# Fitting a nanobody to a FeoA-like domain

This site on a ferrous iron transporter FeoA-like domain-containing protein, from unclassified Candidatus Omnitrophota, posed a mixed chemical problem. Exposed strand backbone, hydrophobic side chains and positive charges lay close together, and a nanobody had to cover them while compensating for the water it displaced. All structures and binding effects described here were computed, not measured.

Target sequence: MVVSLADMKTGEVGVVTDIQGGSGAARKIQNIGITVGKKIKKTGAHFRRGPQTLSVDNFNVAIGFGMASKILVEVKR

Starting nanobody: EVQLVESGGGLVQAGGSLRLSCAASGFSFSRIETYWYRQAPGKEREWVAAIDLDSRIGYADSVKGRFTISRDNSKNTVYLQMNSLKPEDTAVYYCNVIYWLDEDFGRDYWGQGTQVTVSS

The predicted pose of the binder on its target:
């Protein structure tokens, strides 16, 4: 099942399948270490479309809701 | 070097007060949002209060009017003043900081938590 990073449930682990948006958005996402094929874990989401948090390569990262919606992840549900 | 240290927890009678502190060293205050969360045994983690980059403040409905979040920039510390405490406020309280590197991306930091126990 493929969902956006913003729609991942806290504690879910998945593999990045696609990064949407323009080349500028994709470059920013890739520069922080989130690339197609990367394994990530959703660690939290703040209320009212606030920051989305995740673990990637043992780093804890926060991403704004809009940018998080551009990152597609395959999860098992 | 970035560190978050919570303190101020303890045992208190119902109706009492506690003040929690989150000492946030190594941060630029213009780039942080601070959240207080709590988690009671067997329950999901629950948002309690927040102060954002623009110093806008929010509270969960269950604590409005009893809890106050504040910030002292001279001490690099965010506080949660908890008044009129109830047994249902019993939980481990966590400080969470989002340190924004730019508009879209930041680092997520959590303290180890401080226990608050409210007896009847």
């Amino acid at each position: 099942m493929v969902v956006s990073l913003a729609d991942m449930k806290t504690g879910e682990v998945g593999v990045v399948t696609d990064i949407q948006g323009g080349s500028g958005a994709a470059r920013k996402i890739q520069n922080i270490g989130i690339t197609v094929g990367k394994k990530i874990k959703k660690t939290g989401a703040h209320f009212r479309r606030g920051p989305q948090t995740l673990s990637v390569d043992n780093f804890n990262v926060a991403i704004g809701f809009g940018m998080a919606s551009k990152i597609l992840v395959e999860v098992k549900r | 070097e970035v560190q978050l240290v919570e303190s101020g927890g303890g045992l208190v009678q119902a109706g009492g007060s506690l003040r929690l502190s989150c000492a946030a060293s190594g941060f630029s205050f213009s780039r942080i949002e601070t959240y207080w969360y709590r988690q009671a045994p067997g329950k999901e983690r629950e948002w309690v209060a927040a102060i954002d980059l623009d110093s806008r403040i929010g509270y969960a409905d269950s604590v409005k009017g009893r809890f106050t979040i504040s910030r002292d920039n001279s001490k690099n510390t965010v506080y949660l003043q908890m008044n009129s405490l109830k047994p249902e406020d019993t939980a481990v309280y966590y400080c969470n900081v989002i340190y924004w590197l730019d508009e879209d991306f930041g680092r997520d930091y959590w303290g180890q938590g401080t226990q608050v126990t409210v007896s009847s």

Numbering is sequential along each chain and follows no antibody scheme. Each variant was compared with its parent, the best design up to that point.

## CDR3 and the neighboring sheet

At the start, the binder's CDR3 made backbone hydrogen bonds to target Ala62 and Gly64, while binder Tyr35, Tyr37 and Asn96 gathered around target His46.

The G106N variant fell far short of the parent in predicted binding. Binder Gly106, in CDR3, had paired backbone to backbone with target Ala62, and with asparagine there no reliable complex emerged. Such a close approach between chains may leave no room for a side chain.

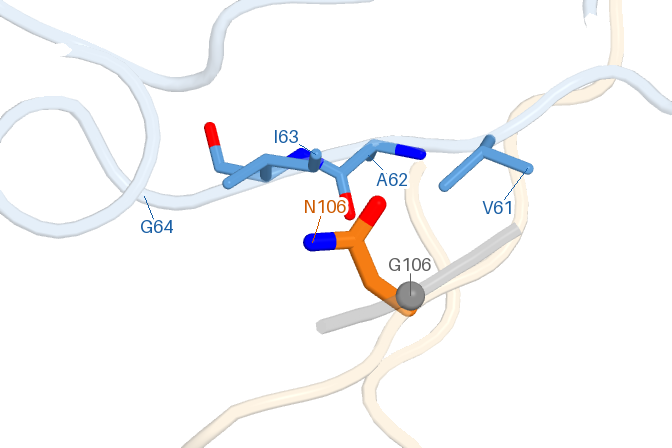
G106N laid onto the parent's pose near target Val61, Ala62, Ile63 and Gly64, with the old residue gray, the new one orange and the target blue. These views use one predicted model apiece and draw its polar contacts as dashes; some don't hold up in repeat predictions, and the text doesn't count them.

When Y35Q/N96H/W100T went in, modelled binding held steady, and the parent was kept. In CDR1, Gln35 traded packing on target His46 for a hydrogen bond to the Ala45 backbone. In CDR3, His96 lay against target Thr53 instead of bonding to His46, and Thr100 gave up the tryptophan's packing on target Pro51, Ile63 and Gly64. Target His46 also lost binder Tyr37 and Ile98 but gained a hydrogen bond from Glu33, while binder Asp52 reached target Phe47. Gains and losses apparently balanced.

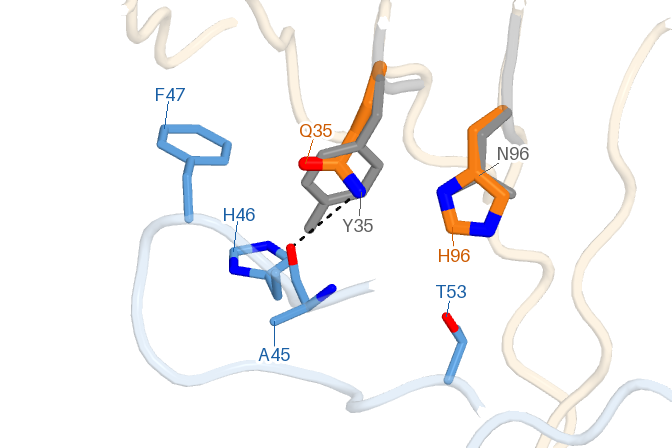
Y35Q and N96H near target Ala45, His46, Phe47 and Thr53, with the old binder laid onto the new pose.

Predicted affinity after W100N stood far below the parent's. A small amide replaced the broad ring that had covered target Pro51, Ile63 and Gly64, and the binder could no longer be placed with confidence. Lost packing is a plausible cause, although threonine had been tolerated here alongside other swaps, so the need for tryptophan may depend on context.

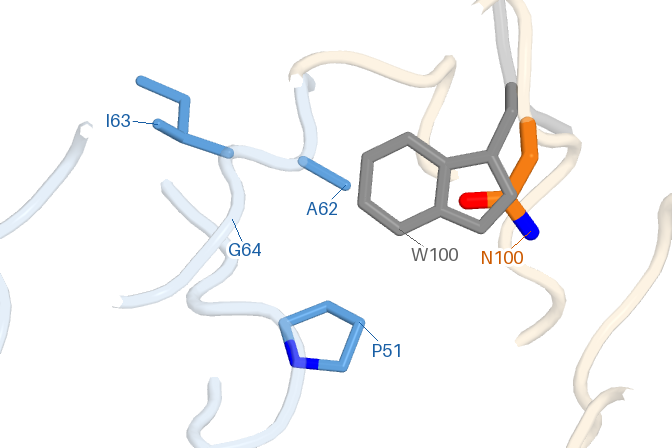
W100N beside target Pro51, Ala62, Ile63 and Gly64.

The G106S variant badly underperformed the parent in computed binding. No dependable binding mode replaced the one built around the bond to target Ala62. Even serine seemed too large, or perhaps the loop needed a backbone conformation that only glycine adopts easily.

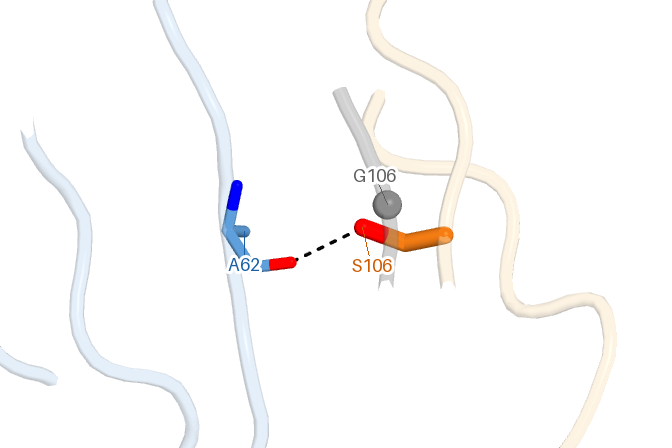
G106S beside target Ala62.

With D108S, the prediction was tighter binding, and this variant became the parent. At the end of CDR3, Ser108 kept the aspartate's contacts with target Thr53 and Asn60, added Val61, and formed a backbone hydrogen bond with Asn60. The smaller, neutral residue probably let the strands draw closer. Elsewhere, binder Tyr37 and Asn96 lost their bonds to target His46, with Tyr37 now resting on target Gly44 and bonding to the Ala45 backbone.

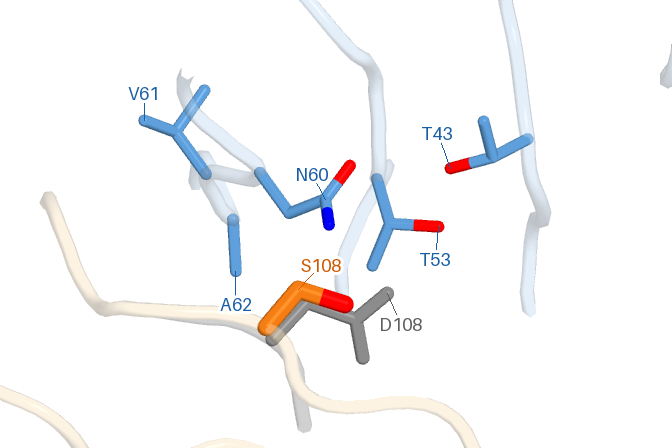
D108S among target Thr43, Thr53, Asn60, Val61 and Ala62.

## CDR2 and the helix-facing side of CDR3

Expected affinity after G58D rose above the parent's, and the swap was carried forward. Gly58 in CDR2 had made no lasting contact, whereas aspartate formed a salt bridge with Arg48 in a target loop. Giving that positive charge a partner was the likely benefit.

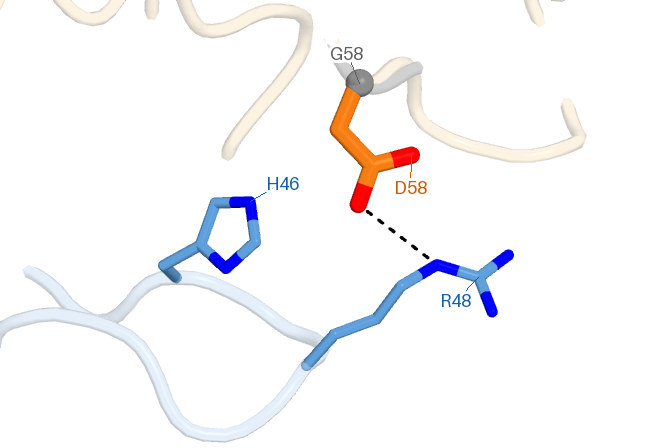
G58D near target His46 and Arg48.

The D58Q/W100M/G106W variant trailed the parent by a wide predicted margin, with no trustworthy placement on the target. It removed the charge facing target Arg48, replaced the ring on target Pro51, Ala62 and Ile63, and put great bulk at the glycine. The last change could have sufficed, given the earlier results, but the effects were not separated.

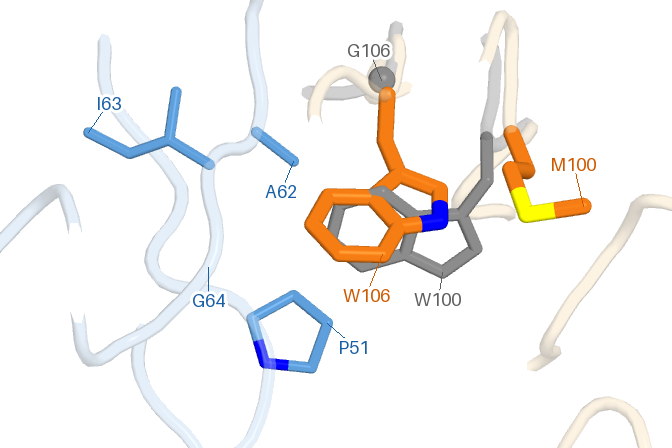
G106W and W100M near target Pro51, Ala62, Ile63 and Gly64.

Introducing Y59F/F105I/R107L tightened modelled binding and gave a new parent. In CDR3, Phe105 had touched target Lys28, Ile29, Ile32, Ile63 and Met67, while the smaller Ile105 kept only Ile32 and Met67. Leu107, like the arginine before it, just grazed target Asn60, and Phe59 in CDR2 now brushed target Arg48. Binder Asp102 also gained a salt bridge with target Lys28. That bridge, or shedding a positive charge against a basic site, may have helped, but no single swap could be credited.

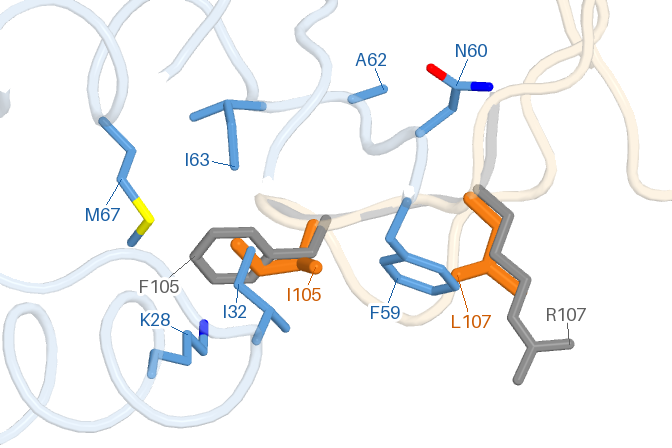
F105I and R107L with target Lys28, Ile32, Phe59, Asn60, Ala62, Ile63 and Met67.

Computed affinity after D58Q/W100H/D104K/G106Y lay far beneath the parent's, and no convincing complex formed. Binder Asp104 had made a salt bridge to target Lys28, bonded to the Gly64 backbone and leaned on Met67, so lysine there would be expected to meet repulsion. Its cost could not be untangled from losing the charge opposite target Arg48, the tryptophan's packing and the glycine.

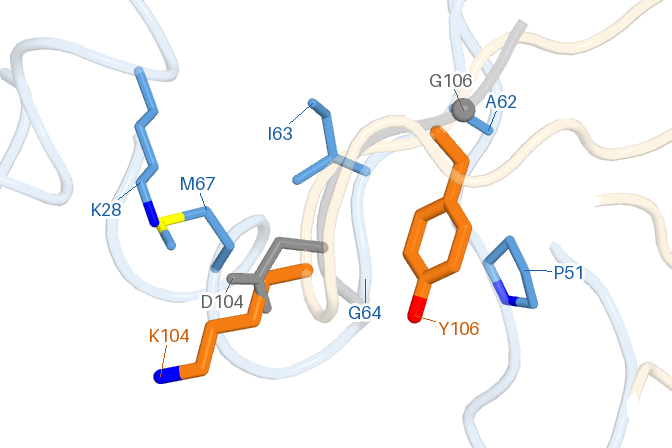
D104K and G106Y with target Lys28, Pro51, Ala62, Ile63, Gly64 and Met67.

The S55G variant matched the parent in predicted binding and was not adopted. This CDR2 position had no persistent contact with the target as either residue, so the hydroxyl presumably contributed little.

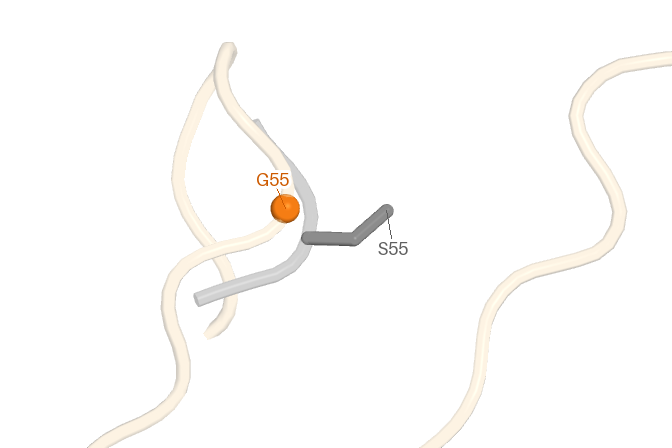
S55G, with no target residue close enough to draw.

## CDR1 and the surface around target Pro51 and Ala62

Once I98Y was introduced, modelled binding became much looser. This CDR3 residue touched target Pro51, Thr53 and Ala62 both before and after, but framework Tyr37 lost its packing on target Gly44 and Ala45 and its bond to the Ala45 backbone. The larger ring may have propped the neighboring surfaces apart.

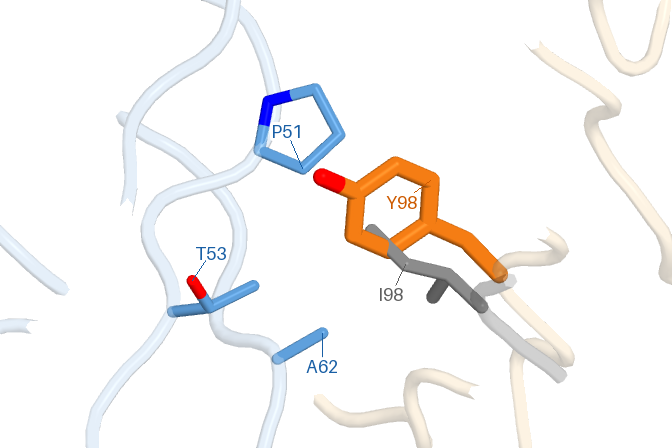
I98Y against target Pro51, Thr53 and Ala62.

Predicted affinity after Y35L stood level with that of the parent, which stayed in place. Leucine covered target His46 and Pro51 as tyrosine had, suggesting that the aromatic ring was dispensable. Binder Glu33 gained contact with target Pro51, and binder Asp58 exchanged a hydrogen bond to target His46 for simple packing.

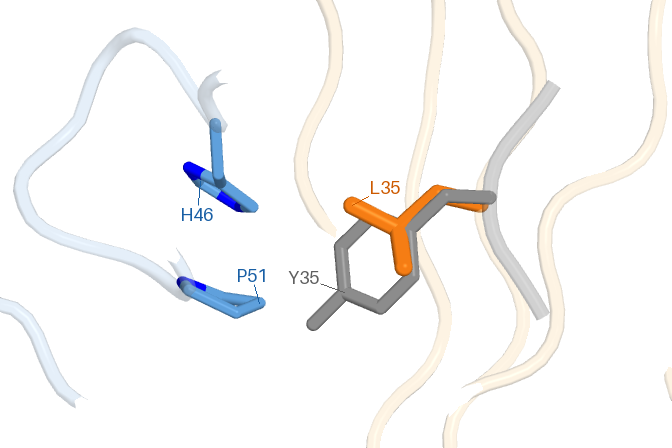
Y35L beside target His46 and Pro51.

The S28P/F29I/I32L/T34S variant outperformed the parent in computed binding and replaced it. None of these CDR1 positions held the target before or after. Framework Arg45 went from packing against target Thr10 to a backbone hydrogen bond with it, while binder Asp58 lost its bond to target His46 and binder Ser108 left target Thr53. These contacts did not explain the gain, though a change in loop shape was possible.

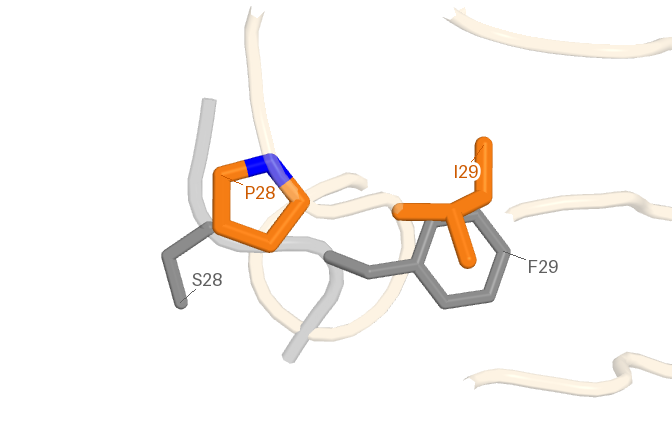
S28P and F29I, with no target residue near enough to show.

With G106Y alone, the prediction was far weaker binding. The parent's backbone pairing with target Ala62 gave way to an unresolved placement. Tyrosine here was therefore enough for a large predicted loss without accompanying swaps, probably through crowding or backbone strain.

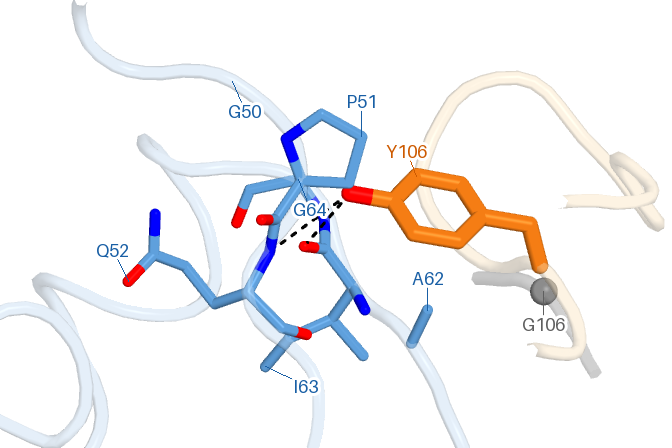
G106Y near target Gly50, Pro51, Gln52, Ala62, Ile63 and Gly64.

Expected affinity after E33D/Y35R/G106Y sat far below the parent's, again without a credible complex. In CDR1, Glu33 had only skimmed target Pro51, and Tyr35 had rested on target His46 and Pro51. Because G106Y was so damaging by itself, the result said little about either CDR1 swap.

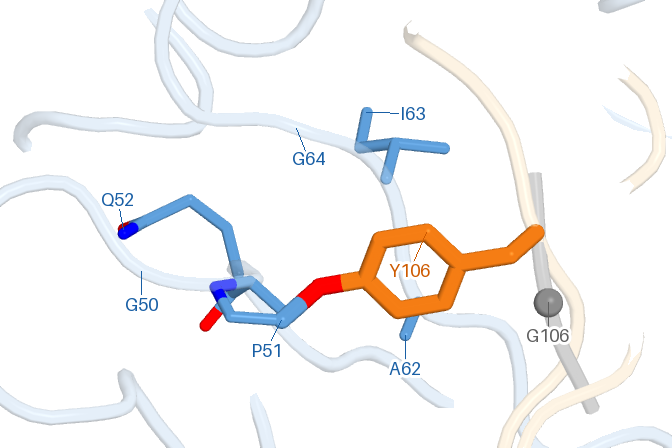
G106Y from the combined variant, near target Gly50, Pro51, Gln52, Ala62, Ile63 and Gly64.

The Y35I variant paralleled the parent in modelled binding and was not kept. Ile35 lost the tyrosine's contacts with target His46 and Pro51, and binder Tyr37 stopped packing against target Ala45, while framework Trp110 reached target Asn60. Packing from binder position 35 seemed either minor or readily compensated.

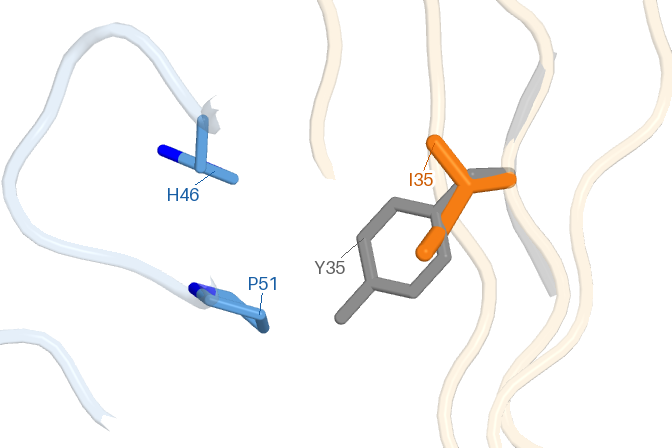
Y35I near target His46 and Pro51.

Putting in G106L loosened predicted binding sharply, leaving the parent unchanged. Where glycine had bonded to target Ala62, leucine gave no well-defined fit. An aliphatic side chain thus fared like the polar and aromatic ones, which pointed to geometry as the constraint.

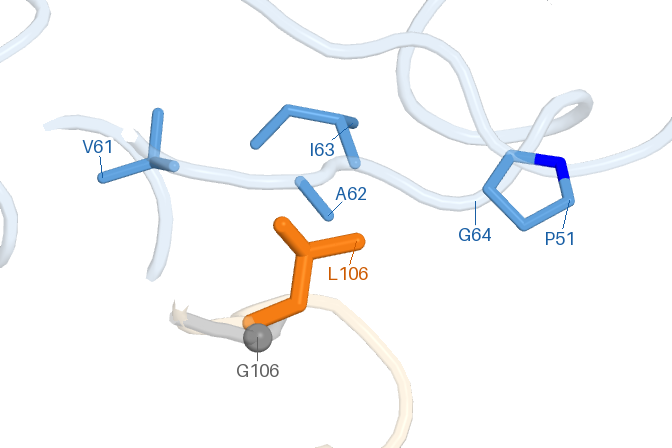
G106L laid onto the parent's pose near target Pro51, Val61, Ala62, Ile63 and Gly64.

## The whole interface

The best design carried S28P/F29I/I32L/T34S/G58D/Y59F/F105I/R107L/D108S. It was predicted to bind far better than the starting nanobody, with a confidently modelled interface.

Final sequence: EVQLVESGGGLVQAGGSLRLSCAASGFPISRLESYWYRQAPGKEREWVAAIDLDSRIDFADSVKGRFTISRDNSKNTVYLQMNSLKPEDTAVYYCNVIYWLDEDIGLSYWGQGTQVTVSS

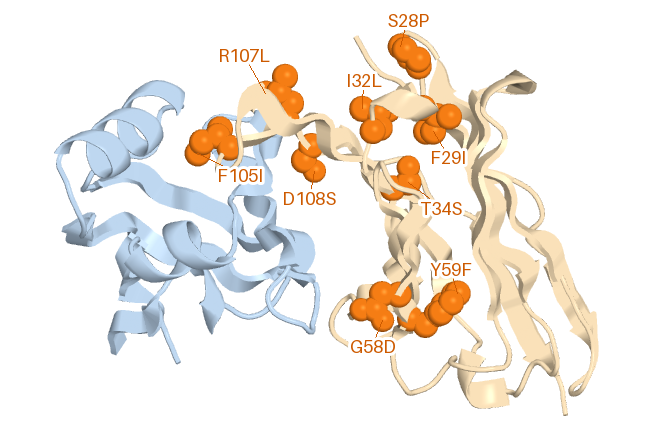
The final complex, with the target pale blue, the binder pale orange and side chains that differ from the start as orange spheres.

Overall, the predictions favored a CDR3 lying backbone to backbone with the target, with binder Asp104, Gly106 and Ser108 meeting target Gly64, Ala62 and Asn60, respectively. That arrangement called for glycine at 106 and preferred a small, neutral serine to aspartate at 108. Around it, the favored design kept hydrophobic Ile98 and Trp100 over target Pro51 and Ala62, and Ile105 against target Ile32 and Met67. Acidic groups met the basic edges, with binder Asp58 and Asp61 at target Arg48 and binder Asp102 and Asp104 at target Lys28, although only Asp58 was tested alone. Framework Tyr37 and Arg45 added hydrogen bonds to the target backbone, while binder positions 35 and 55 tolerated the single swaps tried.

The predictions argued against any side chain at binder position 106, a bulky ring at 98 and an isolated change to a small polar residue at 100. Less directly, they also cautioned against positive charge facing target Lys28.